The target is the Co-chaperone DjlA N-terminal domain-containing protein from Myxococcia.

Target sequence: MSFLNKLGKMFAADTELTPRVALGLACLSMIAADGIIEEEEIGVLASVHVLDGDTLNQAIRRFRQFGGVAGDCVAPVAEALNIEQQQTCLAILFDIAMADGRLAGDEKRLLEQYIDHFSVETAALETIGEVIALKNRPVFPR

Starting nanobody, numbered sequentially along the chain: DVQLQESGGGLVQAGGSLRLSCAASGSLSDLIVTGWWRQAPGKEREFVARILGSGSTKLADSVKGRFTISIDSAENTLALQMNRLKPEDTAVYYCFAFLLPMYWGQGTQVTVSS

Predicted complex (target, then binder):
Amino acid sequence: MSFLNKLGKMFAADTELTPRVALGLACLSMIAADGIIEEEEIGVLASVHVLDGDTLNQAIRRFRQFGGVAGDCVAPVAEALNIEQQQTCLAILFDIAMADGRLAGDEKRLLEQYIDHFSVETAALETIGEVIALKNRPVFPR
Amino acid sequence: DVQLQESGGGLVQAGGSLRLSCAASGSLSDLIVTGWWRQAPGKEREFVARILGSGSTKLADSVKGRFTISIDSAENTLALQMNRLKPEDTAVYYCFAFLLPMYWGQGTQVTVSS
């Protein structure tokens, strides 16, 4: 029983998301909305300071446990994050989704699911939009 | 840019109904969130309702059971059906759309008399 109990504790720990692993999982879901994670896309997450390599490895494993289905990540992430963490997470998700300057298709639908499951107020969405728009202003000539 | 135009405001007796409409220059299905805010004179603006592209809705507690938000895809309009209106619902109602950044209409006045 001792060895099996240790294995059970290992698997039980793997079923609970820490906030940092939940953030990593959310970011992965956005990058790989079609269920495929490429090595180049993982490198994009390097600018998210709280996502160290161990956290990212745990998030990748959890994403695979959801079968690589981005939408299945939404409810577990929402449950693992408090309201303040949900606000920060959503801001990061919008920033990732807007990397190519437009928002359509699977990324838009995934963001809607996060908004629906999160307790983030519409005023926070306004703030997120203003900051991202300011950050992306085309005021640096080529 | 999304341009938004409200209509349907006016004067109504307490207990009455109004239907607000918001027309958008772009397809509403391309937006993440659309909805309504209101602002009474001398007060802060107040969230009223929002609808996602999926059709999922959220309403402020003060209007639950009385107001309904919907999208008419054929007419590309956002609607707010307001029933059992109270004097405290008197405000300028603004539609908004979110697709980074947030866009607002110019507002339509709703006045509910006792």

All structures and binding outcomes here are computed predictions, with no measurements behind them.

## Positions 29 and 100

Mutating the nanobody's serine 29 to aspartate and leucine 100 to glycine gives a large predicted loss against the starting design. Ser29, in CDR1, only grazes the target's Lys108, whereas Leu100, in CDR3, sits in a hydrophobic patch formed by the target's Phe94, Met98, Gly129 and Ile132. The variant cannot be placed reliably on the target. Emptying that patch is the likelier cause, though the aspartate may contribute.

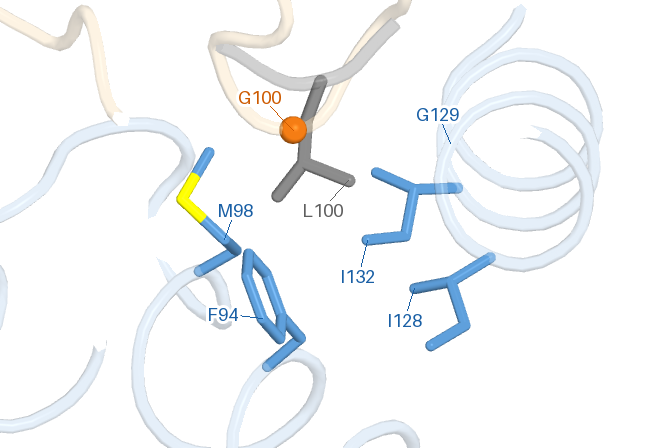
Leucine 100 to glycine, with the old side chain in gray, the new residue in orange and the target's Phe94, Met98, Ile128, Gly129 and Ile132 in blue. Only one of the repeated predictions is pictured each time, with dashes for its possible hydrogen bonds; a bond that most other predictions lack is treated as absent in the text.

## Position 96

Phenylalanine 96 to isoleucine, in CDR3, comes out behind in the prediction. The ring rests against the target's Thr122, and with isoleucine there is no dependable binding mode. The shorter, branched side chain may be unable to fill the same space.

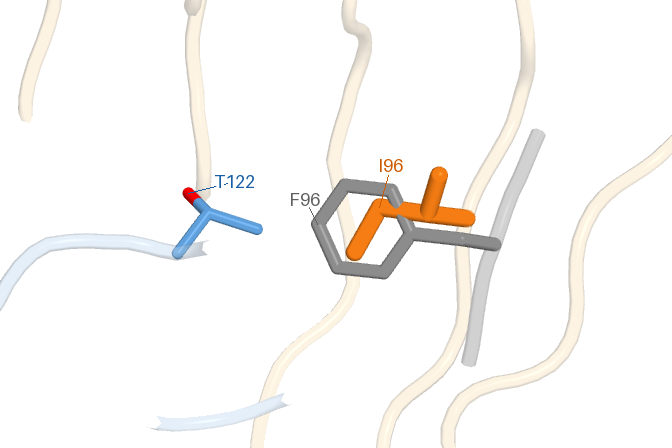
Phenylalanine 96 to isoleucine, beside the target's Thr122.

## Positions 32 and 100

With isoleucine 32 to alanine and leucine 100 to arginine, the nanobody is a far poorer predicted binder. Ile32, in CDR1, lies against the target's Phe94 and Leu103, so it shares Phe94 with the nanobody's Leu100. The variant has no well-defined pose. One mutation trims nonpolar surface and the other brings a charge to a greasy site, and either could be responsible.

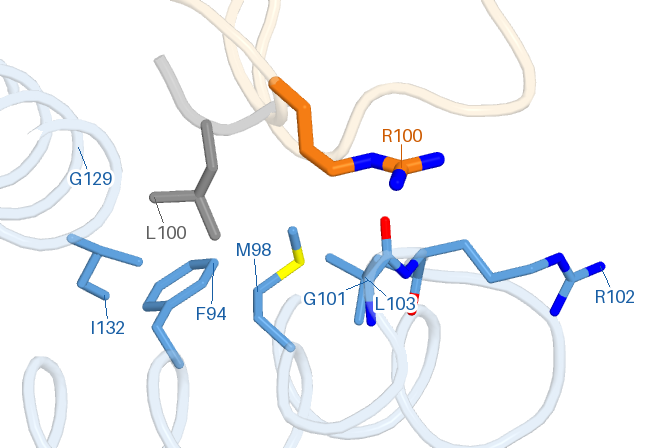
Leucine 100 to arginine, laid onto the earlier design's pose, near the target's Phe94, Met98, Leu103 and Ile132.

## Positions 50 and 52

Arginine 50 to lysine and leucine 52 to tyrosine, both in CDR2, are together predicted to impair binding. Arg50 forms a salt bridge with the target's Asp116, while lysine, despite its like charge, finds no lasting partner. Tyr52 keeps the leucine's contact with Asp116, adds a hydrogen bond to it and reaches the target's Glu112 and Ile115.

Farther off, the nanobody's Met102 picks up the target's Thr122, but framework residues Trp37, Arg45 and Phe47 lose their contacts with the target's Ala123, Glu126 and Thr122, respectively. The tyrosine's local gains seem not to repay the losses across the interface.

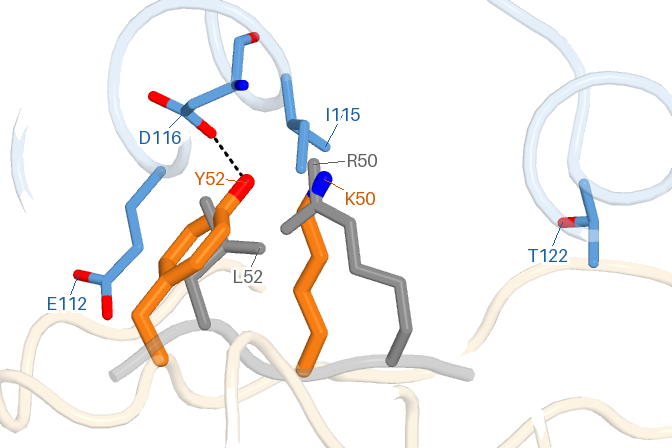
Leucine 52 to tyrosine and arginine 50 to lysine, with the target's Glu112, Ile115, Asp116 and Thr122.

## Positions 32 and 53

On mutating isoleucine 32 to asparagine and glycine 53 to lysine, the modelled interaction gets much weaker. No convincing complex emerges. Asparagine puts a polar amide where Ile32 meets the target's Phe94 and Leu103, which is probably costly. Gly53, in CDR2, only brushes the target's Glu112, and the effect of lysine there cannot be separated out.

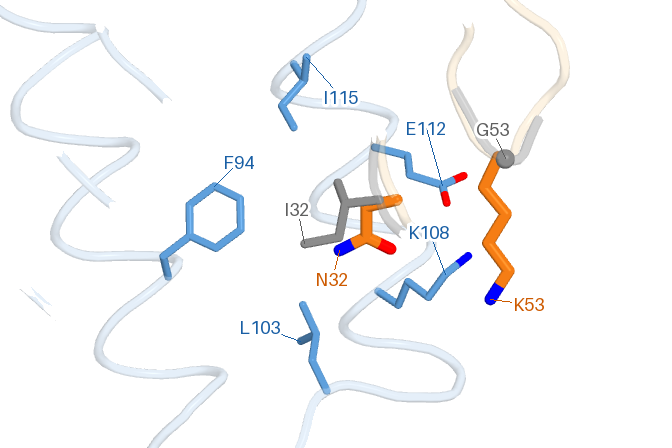
Isoleucine 32 to asparagine and glycine 53 to lysine, laid onto the earlier design's pose, with the target's Phe94, Leu103, Lys108 and Glu112.

## Position 54

Serine 54 to aspartate, in CDR2, is by itself a large predicted loss. Ser54 makes a backbone hydrogen bond to the target's Glu112, and the variant's placement is uncertain. Aspartate could in principle keep a backbone bond, so the trouble more plausibly lies in repulsion between its carboxylate and that glutamate.

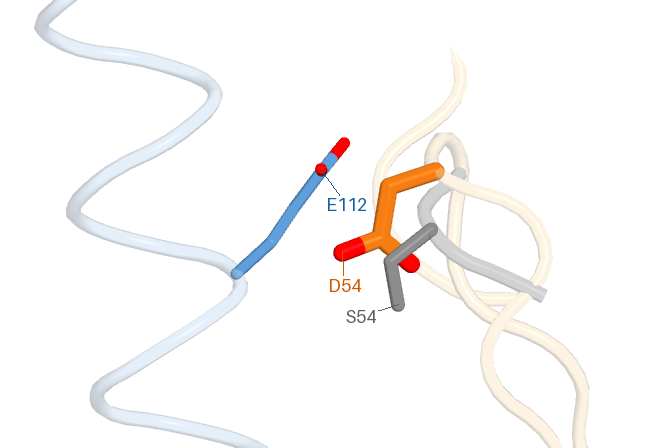
Serine 54 to aspartate, next to the target's Glu112.

## Positions 32 and 99

The variant with isoleucine 32 to arginine and leucine 99 to arginine comes out far behind in the prediction. It settles into no trustworthy pose. Leu99, in CDR3, has no consistent target contact in the current lead, so suspicion falls first on losing Ile32 from the target's Phe94 and Leu103. An effect on the CDR3 loop is also possible.

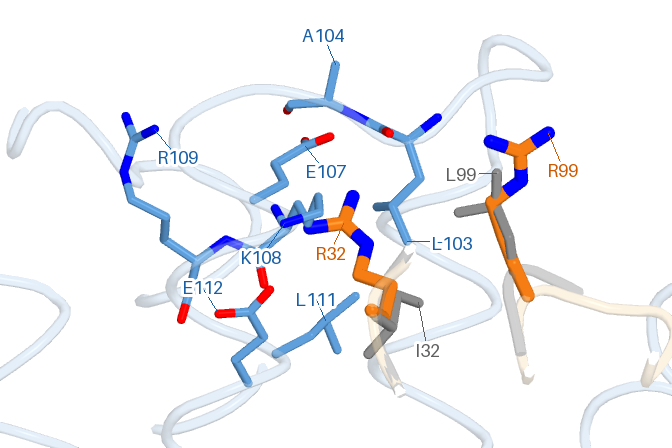
Isoleucine 32 to arginine and leucine 99 to arginine, laid onto the earlier design's pose, near the target's Leu103, Glu107, Lys108 and Leu111.

## Position 99

Leucine 99 to isoleucine makes a poorer predicted binder. The docking becomes unreliable even though Leu99 has no regular contact to lose, so the contacts do not explain this result. Branching closer to the backbone might alter the shape of CDR3.

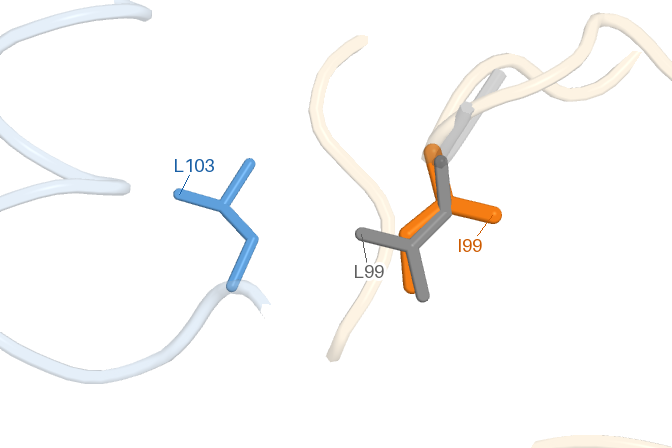
Leucine 99 to isoleucine, with the target's Leu103.

## Positions 30 and 32

Aspartate 30 to tryptophan with isoleucine 32 to arginine, both in CDR1, is predicted to impair binding severely. Asp30 only skims the target's Lys108, while Ile32 covers its Phe94 and Leu103. The variant has no clear binding mode. The bulky tryptophan may play a part, but the result again fits a need for a nonpolar side chain at 32.

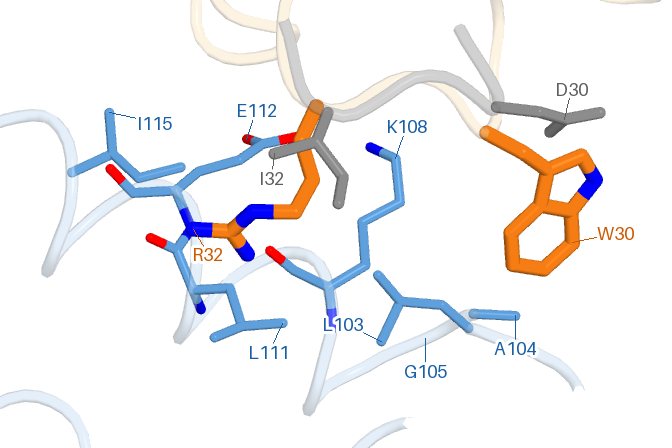
Isoleucine 32 to arginine and aspartate 30 to tryptophan, laid onto the earlier design's pose, near the target's Leu103, Lys108, Leu111 and Glu112.

## Position 56

With serine 56 to aspartate, in CDR2, the modelled interaction gets far weaker. Ser56 is hydrogen-bonded to the target's Asp116, and the variant cannot be positioned with any assurance. A hydrogen-bonding partner has become a like charge, which suggests the same repulsion as at 54. The starting design is still the current lead.

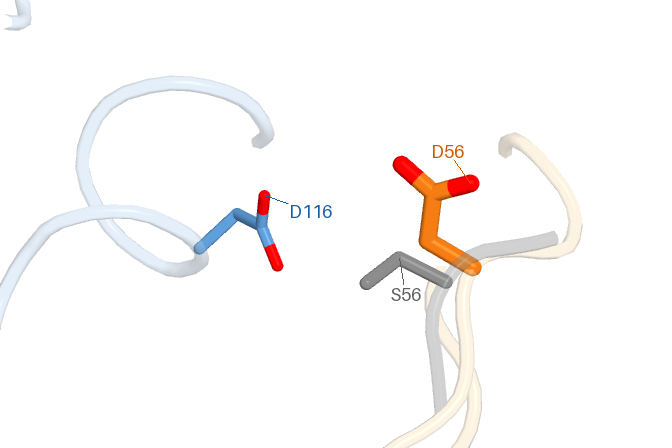
Serine 56 to aspartate, beside the target's Asp116.

## Position 100

Leucine 100 to isoleucine comes out ahead in the prediction and becomes the current lead. Ile100 retains the contacts with the target's Phe94, Met98, Gly129 and Ile132 and adds Ala133. The two side chains are alike in size and hydrophobicity, so the benefit probably comes from shape, with the shifted methyl branch fitting this helical surface more closely.

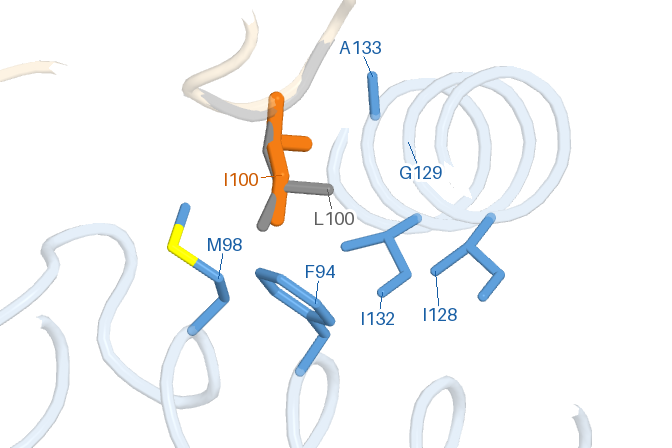
Leucine 100 to isoleucine, among the target's Phe94, Met98, Gly129, Ile132 and Ala133.

## Position 101

Proline 101 to threonine, in CDR3, is a predicted loss against the new lead. Pro101 leans on the target's Ala133, whereas threonine makes no persistent contact. The nanobody's Leu99 gains the target's Leu103, but Ile100 comes away from Phe94, Gly129 and Ile132. Proline restricts the backbone, and here it may hold the loop so that its neighbour stays seated.

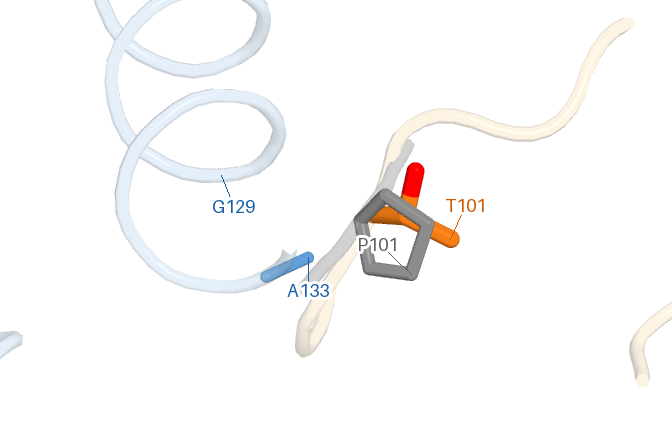
Proline 101 to threonine, with the target's Gly129 and Ala133.

## Positions 29 and 53

Serine 29 to arginine and glycine 53 to asparagine together give a predicted gain, and both are carried forward. In the current lead, position 29 makes a backbone hydrogen bond to the target's Lys108, and arginine preserves it. Where Gly53 hardly reaches the target's Glu112, Asn53 lies against it and forms a hydrogen bond.

The nanobody's Val33 also gains the target's Ile115, while Ser54 loses its bond to Glu112 and Ile100 its contact with Ala133. A neutral amide suits a carboxylate, making Asn53 an attractive explanation, but neither mutation is tested alone.

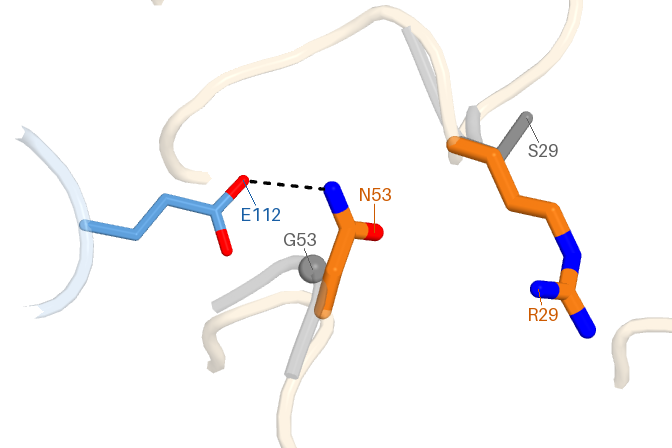
Glycine 53 to asparagine and serine 29 to arginine, with the target's Glu112.

## Position 31

Leucine 31 to phenylalanine, in CDR1, is predicted to improve binding and joins the current lead. Either side chain makes only glancing contact with the target's Lys108 and Glu112, so direct contacts do not account for the change. Elsewhere, the nanobody's Ile32 now meets the target's Glu112, and Ile100 recovers Ala133. The ring may act indirectly by adjusting how CDR1 sits.

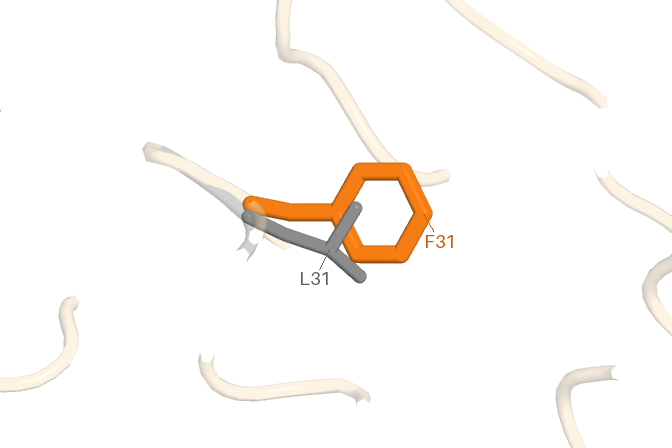
Leucine 31 to phenylalanine, with no target residue close enough to be drawn.

## Positions 30 and 100

Aspartate 30 to serine with isoleucine 100 to glutamate yields a much poorer predicted binder. Position 30 makes a backbone hydrogen bond to the target's Lys108 both before and after. Glu100 still touches the target's Gly129, Ile132 and Ala133, and even hydrogen-bonds to the backbone of Ala133, but it loses Phe94 and Met98. Trading that nonpolar packing for a carboxylate that prefers water is the likely cost, though the serine cannot be cleared.

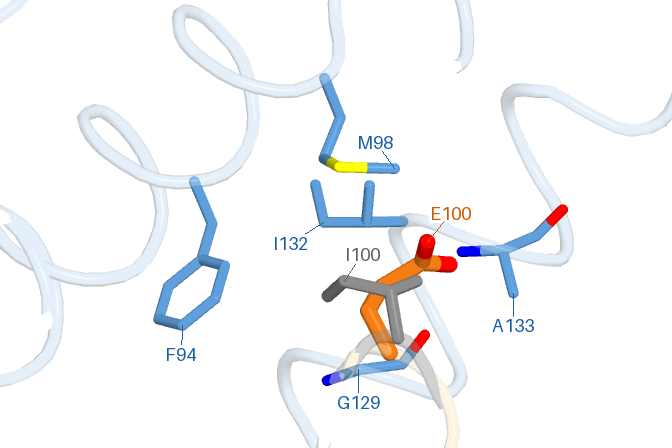
Isoleucine 100 to glutamate, with the target's Phe94, Met98, Gly129, Ile132 and Ala133.

## Positions 52 and 100

Combining leucine 52 to tyrosine with isoleucine 100 to tyrosine puts the variant far behind in the prediction. In the current lead, Leu52 rests on the target's Asp116 and Ile100 occupies the patch around its Phe94 and Met98, while the variant has no credible pose. Tyrosine may be too long and too polar at its tip for that patch. However, Tyr52 also appears in an earlier predicted loss, so it may share the blame.

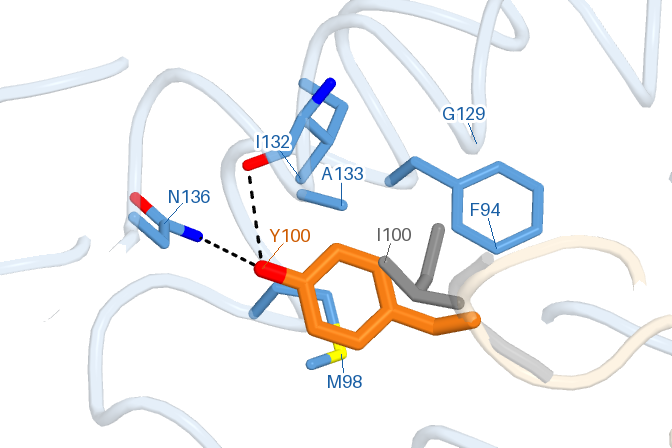
Isoleucine 100 to tyrosine, near the target's Phe94, Met98, Ile132 and Asn136.

## Position 101 again

Proline 101 to serine brings a large predicted loss. Pro101 now only skirts the target's Gly129 and Ala133, and serine holds no contact, so little is lost directly. As with threonine, though, the nanobody's Ile100 lets go of the target's Phe94, Gly129 and Ile132. Seeing this with both replacements supports the idea that proline matters through loop geometry.

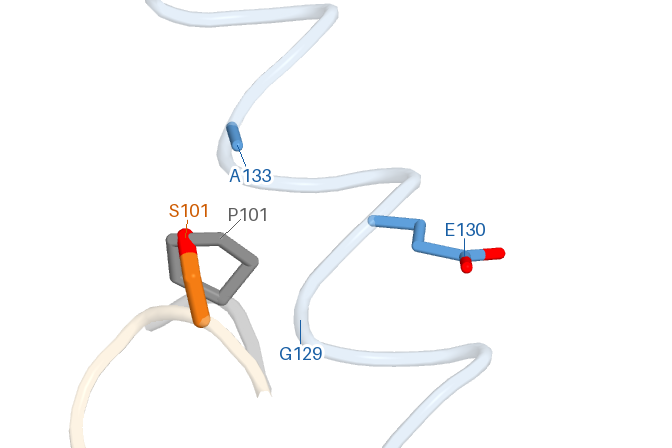
Proline 101 to serine, with the target's Gly129, Glu130 and Ala133.

## The resulting design

The best design carries serine 29 to arginine, leucine 31 to phenylalanine, glycine 53 to asparagine and leucine 100 to isoleucine. It is a far better predicted binder than the start, and its interface is modelled with confidence.

Final sequence: DVQLQESGGGLVQAGGSLRLSCAASGSLRDFIVTGWWRQAPGKEREFVARILNSGSTKLADSVKGRFTISIDSAENTLALQMNRLKPEDTAVYYCFAFLIPMYWGQGTQVTVSS

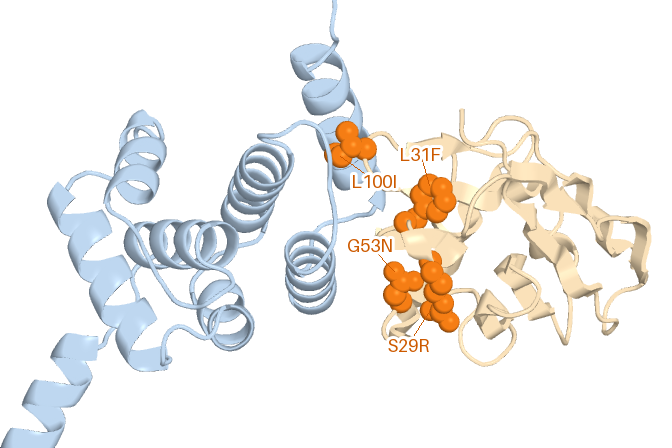
The whole final complex, with the target in pale blue, the nanobody in pale orange and the side chains that differ from the start as orange spheres.

## What this target wants from a binder

The predictions favor medium-sized aliphatic side chains on the target's hydrophobic patch around Phe94, Met98, Leu103 and Ile132. Isoleucine is preferred to leucine at nanobody position 100, with Ile32 and Phe98 alongside. Every variant that replaces Ile32, or puts glycine, tyrosine or a charge at 100, is a large predicted loss, although each carries a second mutation. Nearby, the predictions favor Phe31, Leu99 and Pro101, probably for how they shape the loops.

Opposite the target's acidic Glu112 and Asp116, they favor the nanobody's Arg50 with Leu52, together with neutral hydrogen-bond donors such as Asn53 and Ser56. Aspartate at 54 or 56 is to be avoided.

At the target's Thr122, Ala123 and Glu126, the modelled interface rests on the nanobody's Phe96, which is preferred to isoleucine, and on Trp37, Phe47, Met102, Trp104 and the Arg45 salt bridge, which no variant tests. Overall, the predictions favor keeping these aromatic contacts and both salt bridges while refining the fit of the loops.